# A minibinder against an Aha1-like domain from Flaviflexus

Our target was a Flaviflexus protein annotated as containing an Activator of Hsp90 ATPase homologue 1/2-like C-terminal domain, and the sequence used may be just one domain of it. The site lay mainly along its C-terminal helices and the loop between them, with the N-terminus alongside.

Here is the target: MPLVTVSADDDRVDVTWSLTVAPAHAWDGLSSARGLHRWLGELIDGEIAPNSTFTIDHGQGYPCSSTVEIFEPGLALAYSWTFPDEPYSRVEWRIEPQDTGTLLHLNHSGLGDLADSYRDGWLAHLIYLEGHLLDTPLPMSMLMTVASTIGRR

And here is the starting design, a helical minibinder of 69 residues: MASYFKLLRKDEDKFFKLFPEDFKDLEEMKKSVNILVEFLSRVFRAQGDFENFEESLKEFKKKFIKKYQ

Structure prediction before any mutation:
């Protein structure tokens, strides 16, 4: 079952997501420029690498700037997260091997009042990540609508 | 509405325009929507938040079709 747990507090979102793919495959989904455009956005500057900065365009004119803080292939990836008009925040992914797959842990902290909306956004992004990893890429043009659908619950 | 929806509404038109899909035809688009609906239902079932899911899906499909008409 893909979603295992999700919580959003005053300042943070935490998600645990079960995947049937191996840890290395999950890592490739999180870190490869080729895979990012299927679930998160287009890498338009820099690279996801140790001591590097990068920029992902979440849509024309809406770039998110990041500096990599943890880079442990197959295990952990963390970076800062800066959209225009948002507080400075931090995203941390951890990959936990399972007998027949992977548990993926996401923490996004420093969100202040944005935590609830980021909860719905991350659930949408994780649906798309799973689709990509299962070689069933989903239409990115619908990602925002998916997030709003989750938020109407 | 959820807080994330308020944030997305600020830039909603940008998000809709930025990842245009290369659908070969309307049939391929409908298949993609159906697959996405299946993933959505899995999330709602896992959370036990299935109330109003059918109504939300109707609005989801309406928005998508309206966008691409």
């Amino acid at each position: 079952m893909p979603l295992v747990t999700v919580s959003a507090d005053d300042d943070r979102v935490d998600v645990t997501w079960s995947l049937t793919v191996a840890p290395a495959h999950a890592w490739d989904g999180l870190s490869s420029a080729r895979g990012l455009h299927r679930w998160l956005g287009e890498l338009i500057d820099g690279e996801i690498a140790p001591n590097s900065t990068f920029t992902i365009d979440h849509g024309q004119g809406y770039p998110c700037s990041s500096t990599v803080e943890i880079f442990e292939p197959g295990l952990a990836l963390a970076y800062s997260w800066t959209f225009p008009d948002e507080p400075y925040s931090r995203v941390e992914w951890r990959i936990e091997p399972q007998d027949t797959g992977t548990l993926l842990h996401l923490n996004h902290s420093g969100l202040g009042d944005l935590a609830d909306s980021y909860r719905d956004g991350w659930l949408a992004h994780l649906i798309y990540l799973e689709g990509h990893l299962l070689d069933t890429p989903l239409p990115m043009s619908m990602l925002m609508t998916v997030a709003s659908t989750i938020g109407r619950r | 509405m959820a807080s994330y929806f308020k944030l997305l509404r600020k830039d909603e038109d940008k998000f809709f325009k930025l990842f245009p899909e290369d659908f070969k035809d309307l049939e391929e688009m409908k298949k993609s929507v159906n697959i996405l609906v299946e993933f959505l239902s899995r999330v709602f079932r896992a959370q036990g938040d299935f109330e109003n899911f059918e109504e939300s899906l109707k609005e989801f499909k309406k928005k998508f079709i309206k966008k691409y008409q």

Every structure and every verdict on binding here was computed, and none was measured. Each candidate carried one edit to the current lead, meaning the best design up to that point.

## The fourth helix and the middle of the third

We began at the binder's C-terminal end with Tyr68→Met. The tyrosine had made a hydrogen bond to the target's Ser141. The edit was predicted to be tolerated, with no gain, so the starting design stayed the lead. Met68 found no lasting partner, but the binder's Asp22 now hydrogen-bonded to Ser141, which may have offset the loss.

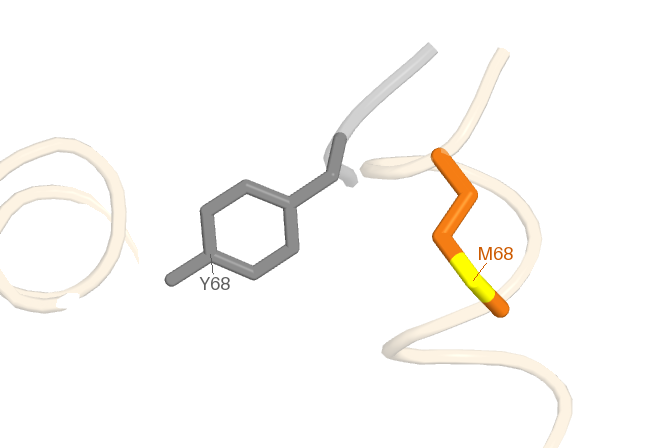
Tyr68→Met, with the old side chain gray and the new one orange; target residues, blue in the close-ups, are too distant to appear here. Here and below, any dashes link polar atoms that lie close in one sampled model; the text counts only contacts that most of the models share.

Next came Leu40→Gly, in the third helix, where the leucine had rested against the target's Val146, Thr149 and Ile150. This candidate was less likely to bind, by the model, and could not be placed on the target with confidence. Glycine leaves a gap and favors helices poorly, and either effect could have been responsible.

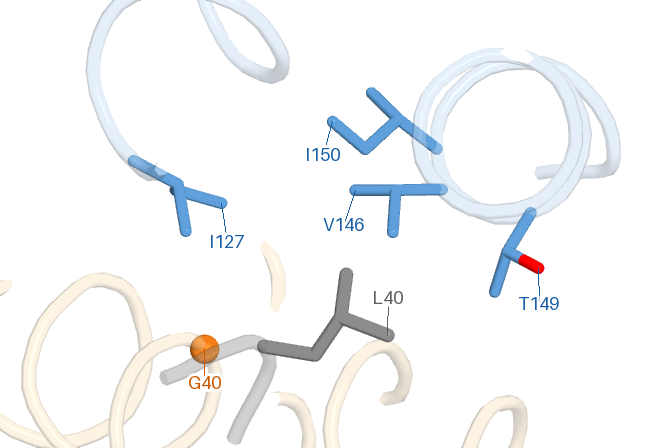
Leu40→Gly beside the target's Ile127, Val146, Thr149 and Ile150.

## The second helix

The binder's Leu18 had lain against the target's Gly59 and Gln60. What would you expect from Leu18→Asn? Predicted binding stayed about the same, and the edit was not kept. The asparagine made no consistent contact, suggesting that the leucine's packing had contributed little.

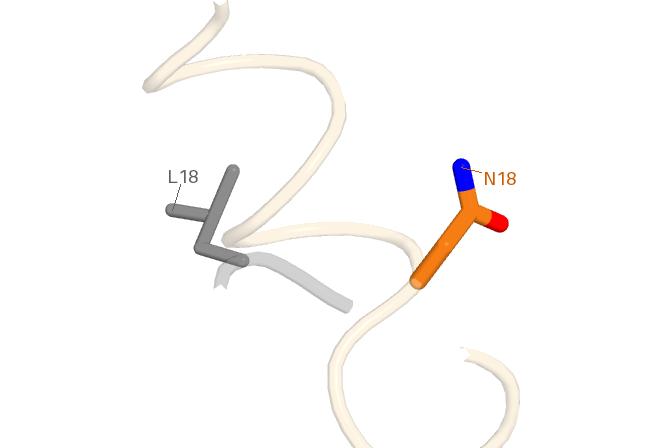
Leu18→Asn, with no target residue near enough to draw.

One turn away, Phe15→Ala removed a ring that had leaned on the target's Met144. It was expected neither to help nor to hurt, and the lead stood. Ala15 just grazed the target's Thr145, while the binder's Asp22 and Gln47 picked up the target's Ser141 and Val6, respectively. The ring was apparently dispensable.

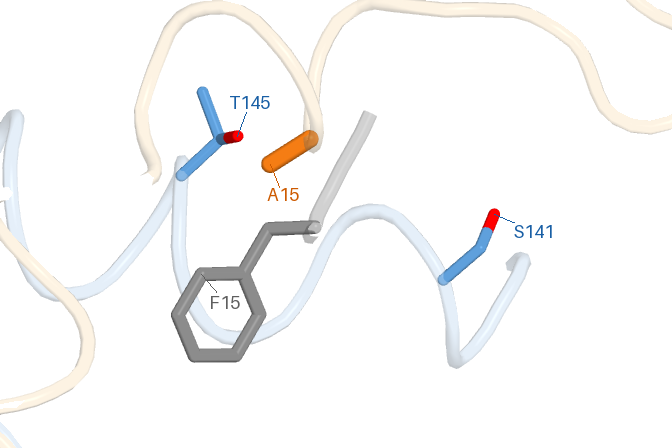
Phe15→Ala with the target's Ser141 and Thr145.

## The face of the third helix

Back at position 40, Leu40→Lys put a long, charged side chain where leucine had met the target's Val146, Thr149 and Ile150. The result was expected to be a weaker binder, and no reliable bound arrangement emerged. Lysine suits a helix well, so, taken with the glycine result, this pointed to a need for nonpolar packing here.

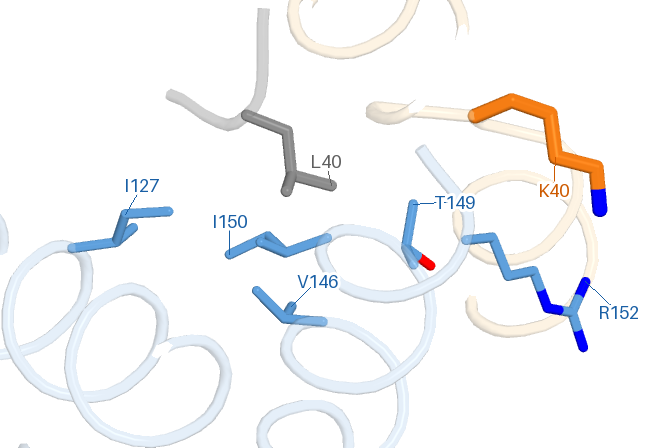
Leu40→Lys laid onto the earlier pose, near the target's Ile127, Val146, Thr149, Ile150 and Arg152.

Leu36→Arg changed a residue that had nestled among the target's Tyr128, Leu138, Pro139, Met142 and Val146. The edit was predicted to be damaging, and the binder's placement became uncertain. That largely hydrophobic pocket probably offered neither room for arginine nor a partner for its charge. Both leucines stayed.

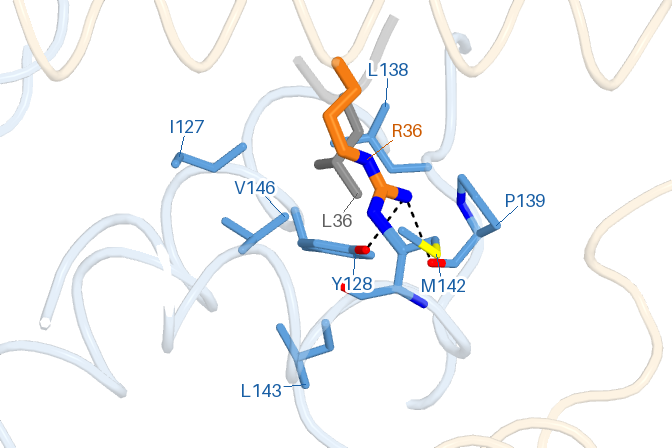
Leu36→Arg among target residues including Tyr128, Leu138, Pro139, Met142 and Val146.

## Along the fourth helix

The binder's Glu59 had only brushed the target's Arg152. With Glu59→Val, the candidate was about as likely to bind as before, by the model, and was set aside. Valine held no regular contact, though the binder's Asp22 gained the target's Pro139 and Ser141. The glutamate had presumably been too peripheral to matter much.

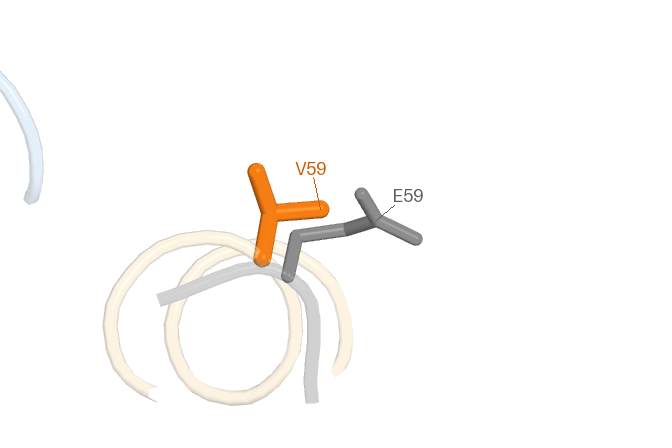
Glu59→Val, with no target residue within drawing distance.

Next door, Phe60→Tyr added a hydroxyl to a ring that had sat against the target's Met142, Thr145 and Val146. That was expected to hurt, so phenylalanine remained. The prediction settled on no convincing complex. A plausible reading is that the hydroxyl was crowded, or buried without a hydrogen-bond partner.

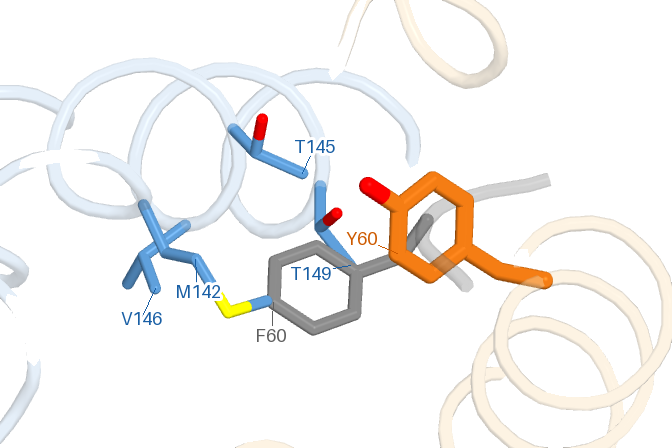
Phe60→Tyr with the target's Met142, Thr145, Val146 and Thr149.

## The binder's N-terminal helices

Glu12→Ile replaced a charged residue of the second helix that had made glancing contact with the target's Met144. By the model, this candidate was less likely to bind, and it was dropped. It had no dependable pose, and so faint an original contact did not explain the result.

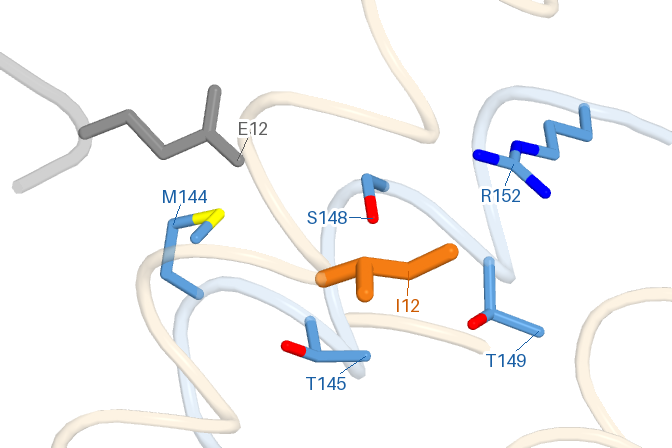
Glu12→Ile laid onto the earlier pose, near the target's Met144, Thr145, Ser148, Thr149 and Arg152.

Then Leu18→Glu revisited the leucine beside the target's Gly59 and Gln60. This edit was predicted to be tolerated, without displacing the lead. Glu18 hydrogen-bonded to Gln60, and the binder's Asp22 to the target's Ser141. With leucine, asparagine and glutamate faring alike, position 18 looked permissive.

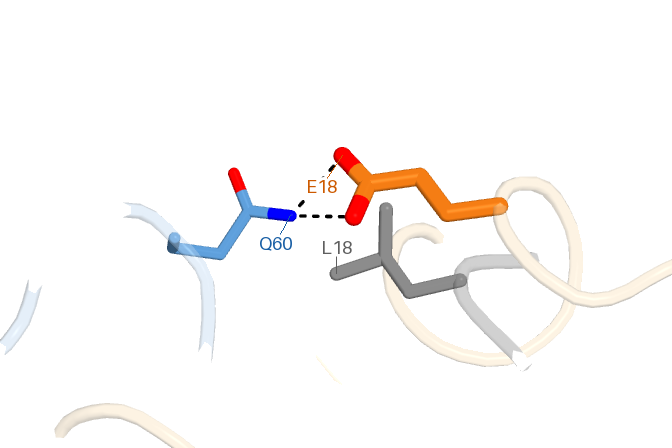
Leu18→Glu next to the target's Gln60.

In the first helix, Leu8→Ile moved the branch point of a side chain that had touched the target's Met144. Expected binding was essentially unchanged, and leucine was retained. Ile8 still met Met144, but the pose shifted. The binder's Arg42 gained a salt bridge to the target's Glu130, while its Leu36 lost the target's Met142. Such gains and losses may have cancelled.

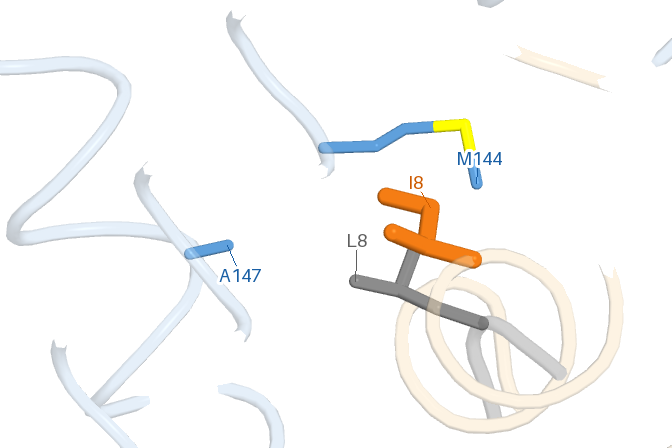
Leu8→Ile with the target's Met144 and Ala147.

## Opposite the target's C-terminus

At the start of the fourth helix, Asp49→Glu lengthened an acidic side chain that had scarcely reached the target's Arg153. The edit was predicted to be advantageous, and this candidate became the current lead. Glu49 formed a salt bridge with Arg153, probably because the extra methylene brought its charge within range. Elsewhere, the binder's Phe19 gained the target's Ser141, and its Asp22 engaged the target's Pro139 and Ser141. Those contacts had also appeared in neutral candidates, making the salt bridge the likelier explanation.

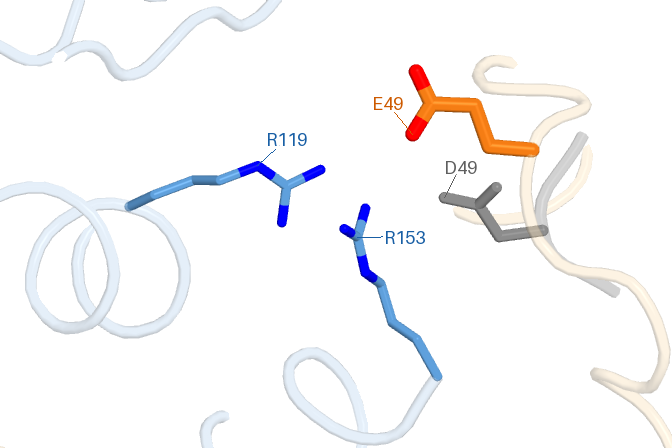
Asp49→Glu with the target's Arg119 and Arg153.

## Around the target's Met142

With Glu49 in place, we came to Phe15→Ile. In this lead, the second-helix ring had no persistent contact with the target. The candidate was expected to be a stronger binder and took over as the lead. Ile15 only skimmed the target's Met142, too little to explain the gain. Perhaps it changed how the binder's own helices fitted together.

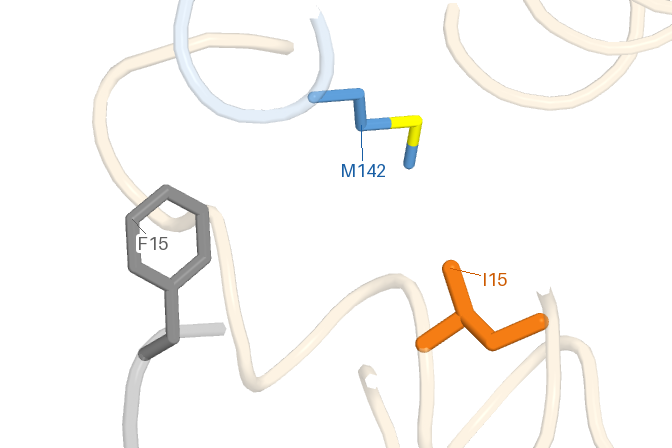
Phe15→Ile near the target's Met142.

On that background, Phe64→Leu trimmed a fourth-helix residue that had pressed against the target's Met142 and Thr145. It was expected to help, and it was carried forward with Glu49 and Ile15. Leucine kept both partners. The binder's Phe23 now reached Met142 too, although its Asp22 let go of the target's Pro139. The smaller side chain may have let its neighbors close around the methionine.

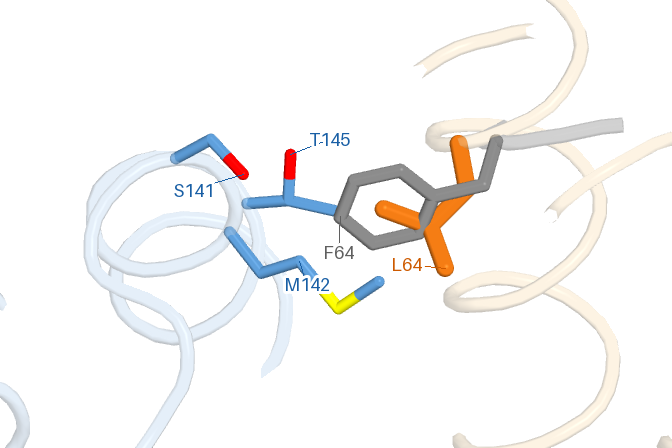
Phe64→Leu with the target's Ser141, Met142 and Thr145.

## Back to the first and second helices

Ile15→Ser put a small polar residue where isoleucine had lightly touched the target's Met142. This candidate was far less likely to bind, by the model, and Ile15 stayed. Serine lay against the target's Met144 in a shifted pose, with the binder's Tyr4 meeting the target's His58, Phe83 and Glu86. Meanwhile, the binder's Phe19 lost the target's Met142, its Asp22 lost the hydrogen bond to Ser141, and its Glu49 lost a salt bridge, by then made with the target's Arg152. Alanine had been tolerated here in the starting design, so small size alone seemed an unlikely cause. Serine's polarity or weaker helix preference may have unsettled this region.

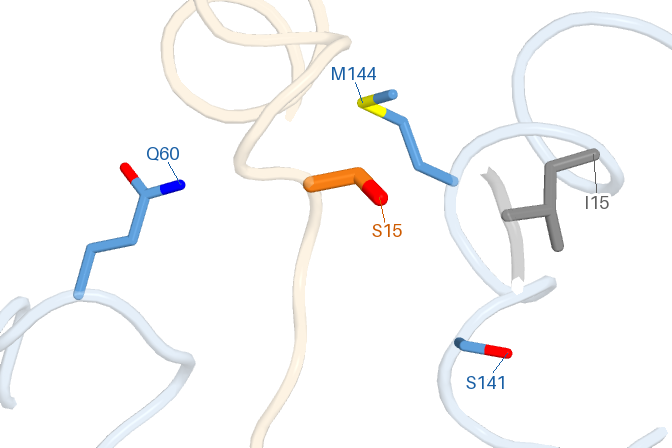
Ile15→Ser with the target's Gln60, Ser141 and Met144.

Arg9→Ile exchanged charge for a hydrophobic side chain at a first-helix position with no stable hold on the target. The edit was predicted to be neutral and was not adopted. Ile9 likewise found no partner, which probably explained the indifference. A new hydrogen bond from the binder's Tyr68 to the backbone of the target's Ser141 brought no evident benefit.

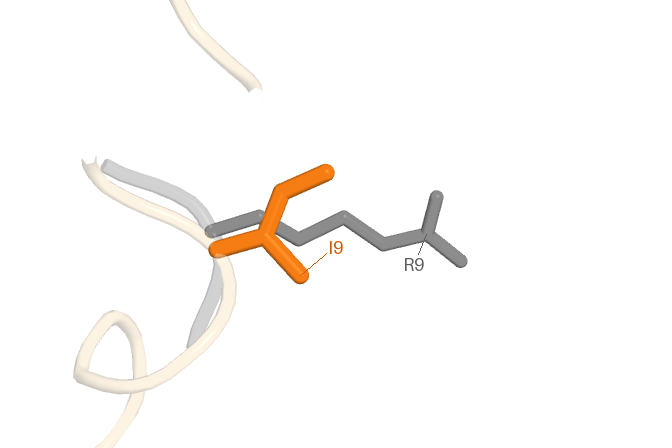
Arg9→Ile, with no target residue close enough to show.

## The interface as a whole

The best design overall combined Asp49→Glu, Phe15→Ile and Phe64→Leu, and by the model it was far more likely to bind than the starting design.

Here is its sequence: MASYFKLLRKDEDKIFKLFPEDFKDLEEMKKSVNILVEFLSRVFRAQGEFENFEESLKEFKKKLIKKYQ

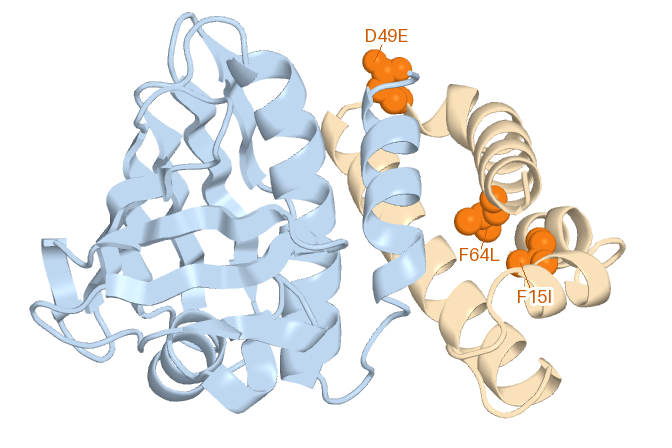
The final complex, target pale blue and binder pale orange, with the side chains from Phe15→Ile, Asp49→Glu and Phe64→Leu as orange spheres.

So what did this target want? The predictions favored a hydrophobic face on the binder's third and fourth helices. In the final design, Leu36 sat among the target's Tyr128, Leu138, Met142 and Val146, Leu40 against its Ile150, and Phe60 against its Thr145, Val146 and Thr149. At binder position 64, leucine was preferred to phenylalanine. The binder's Phe19, Phe23, Ile35, Phe39 and Val43 extended the nonpolar surface, though no edit tested them.

At the rim, the predictions favored an acid at binder position 49 long enough to reach the target's terminal arginines. Isoleucine did best of the residues tried at position 15, despite little direct contact, while binder positions 8, 9, 18, 59 and 68 accepted the substitutions tried without gain.

What the predictions argued against in the binder was positive charge at 36 or 40, glycine at 40, a hydroxyl on the ring at 60, isoleucine in place of Glu12, and, most strongly, serine at 15.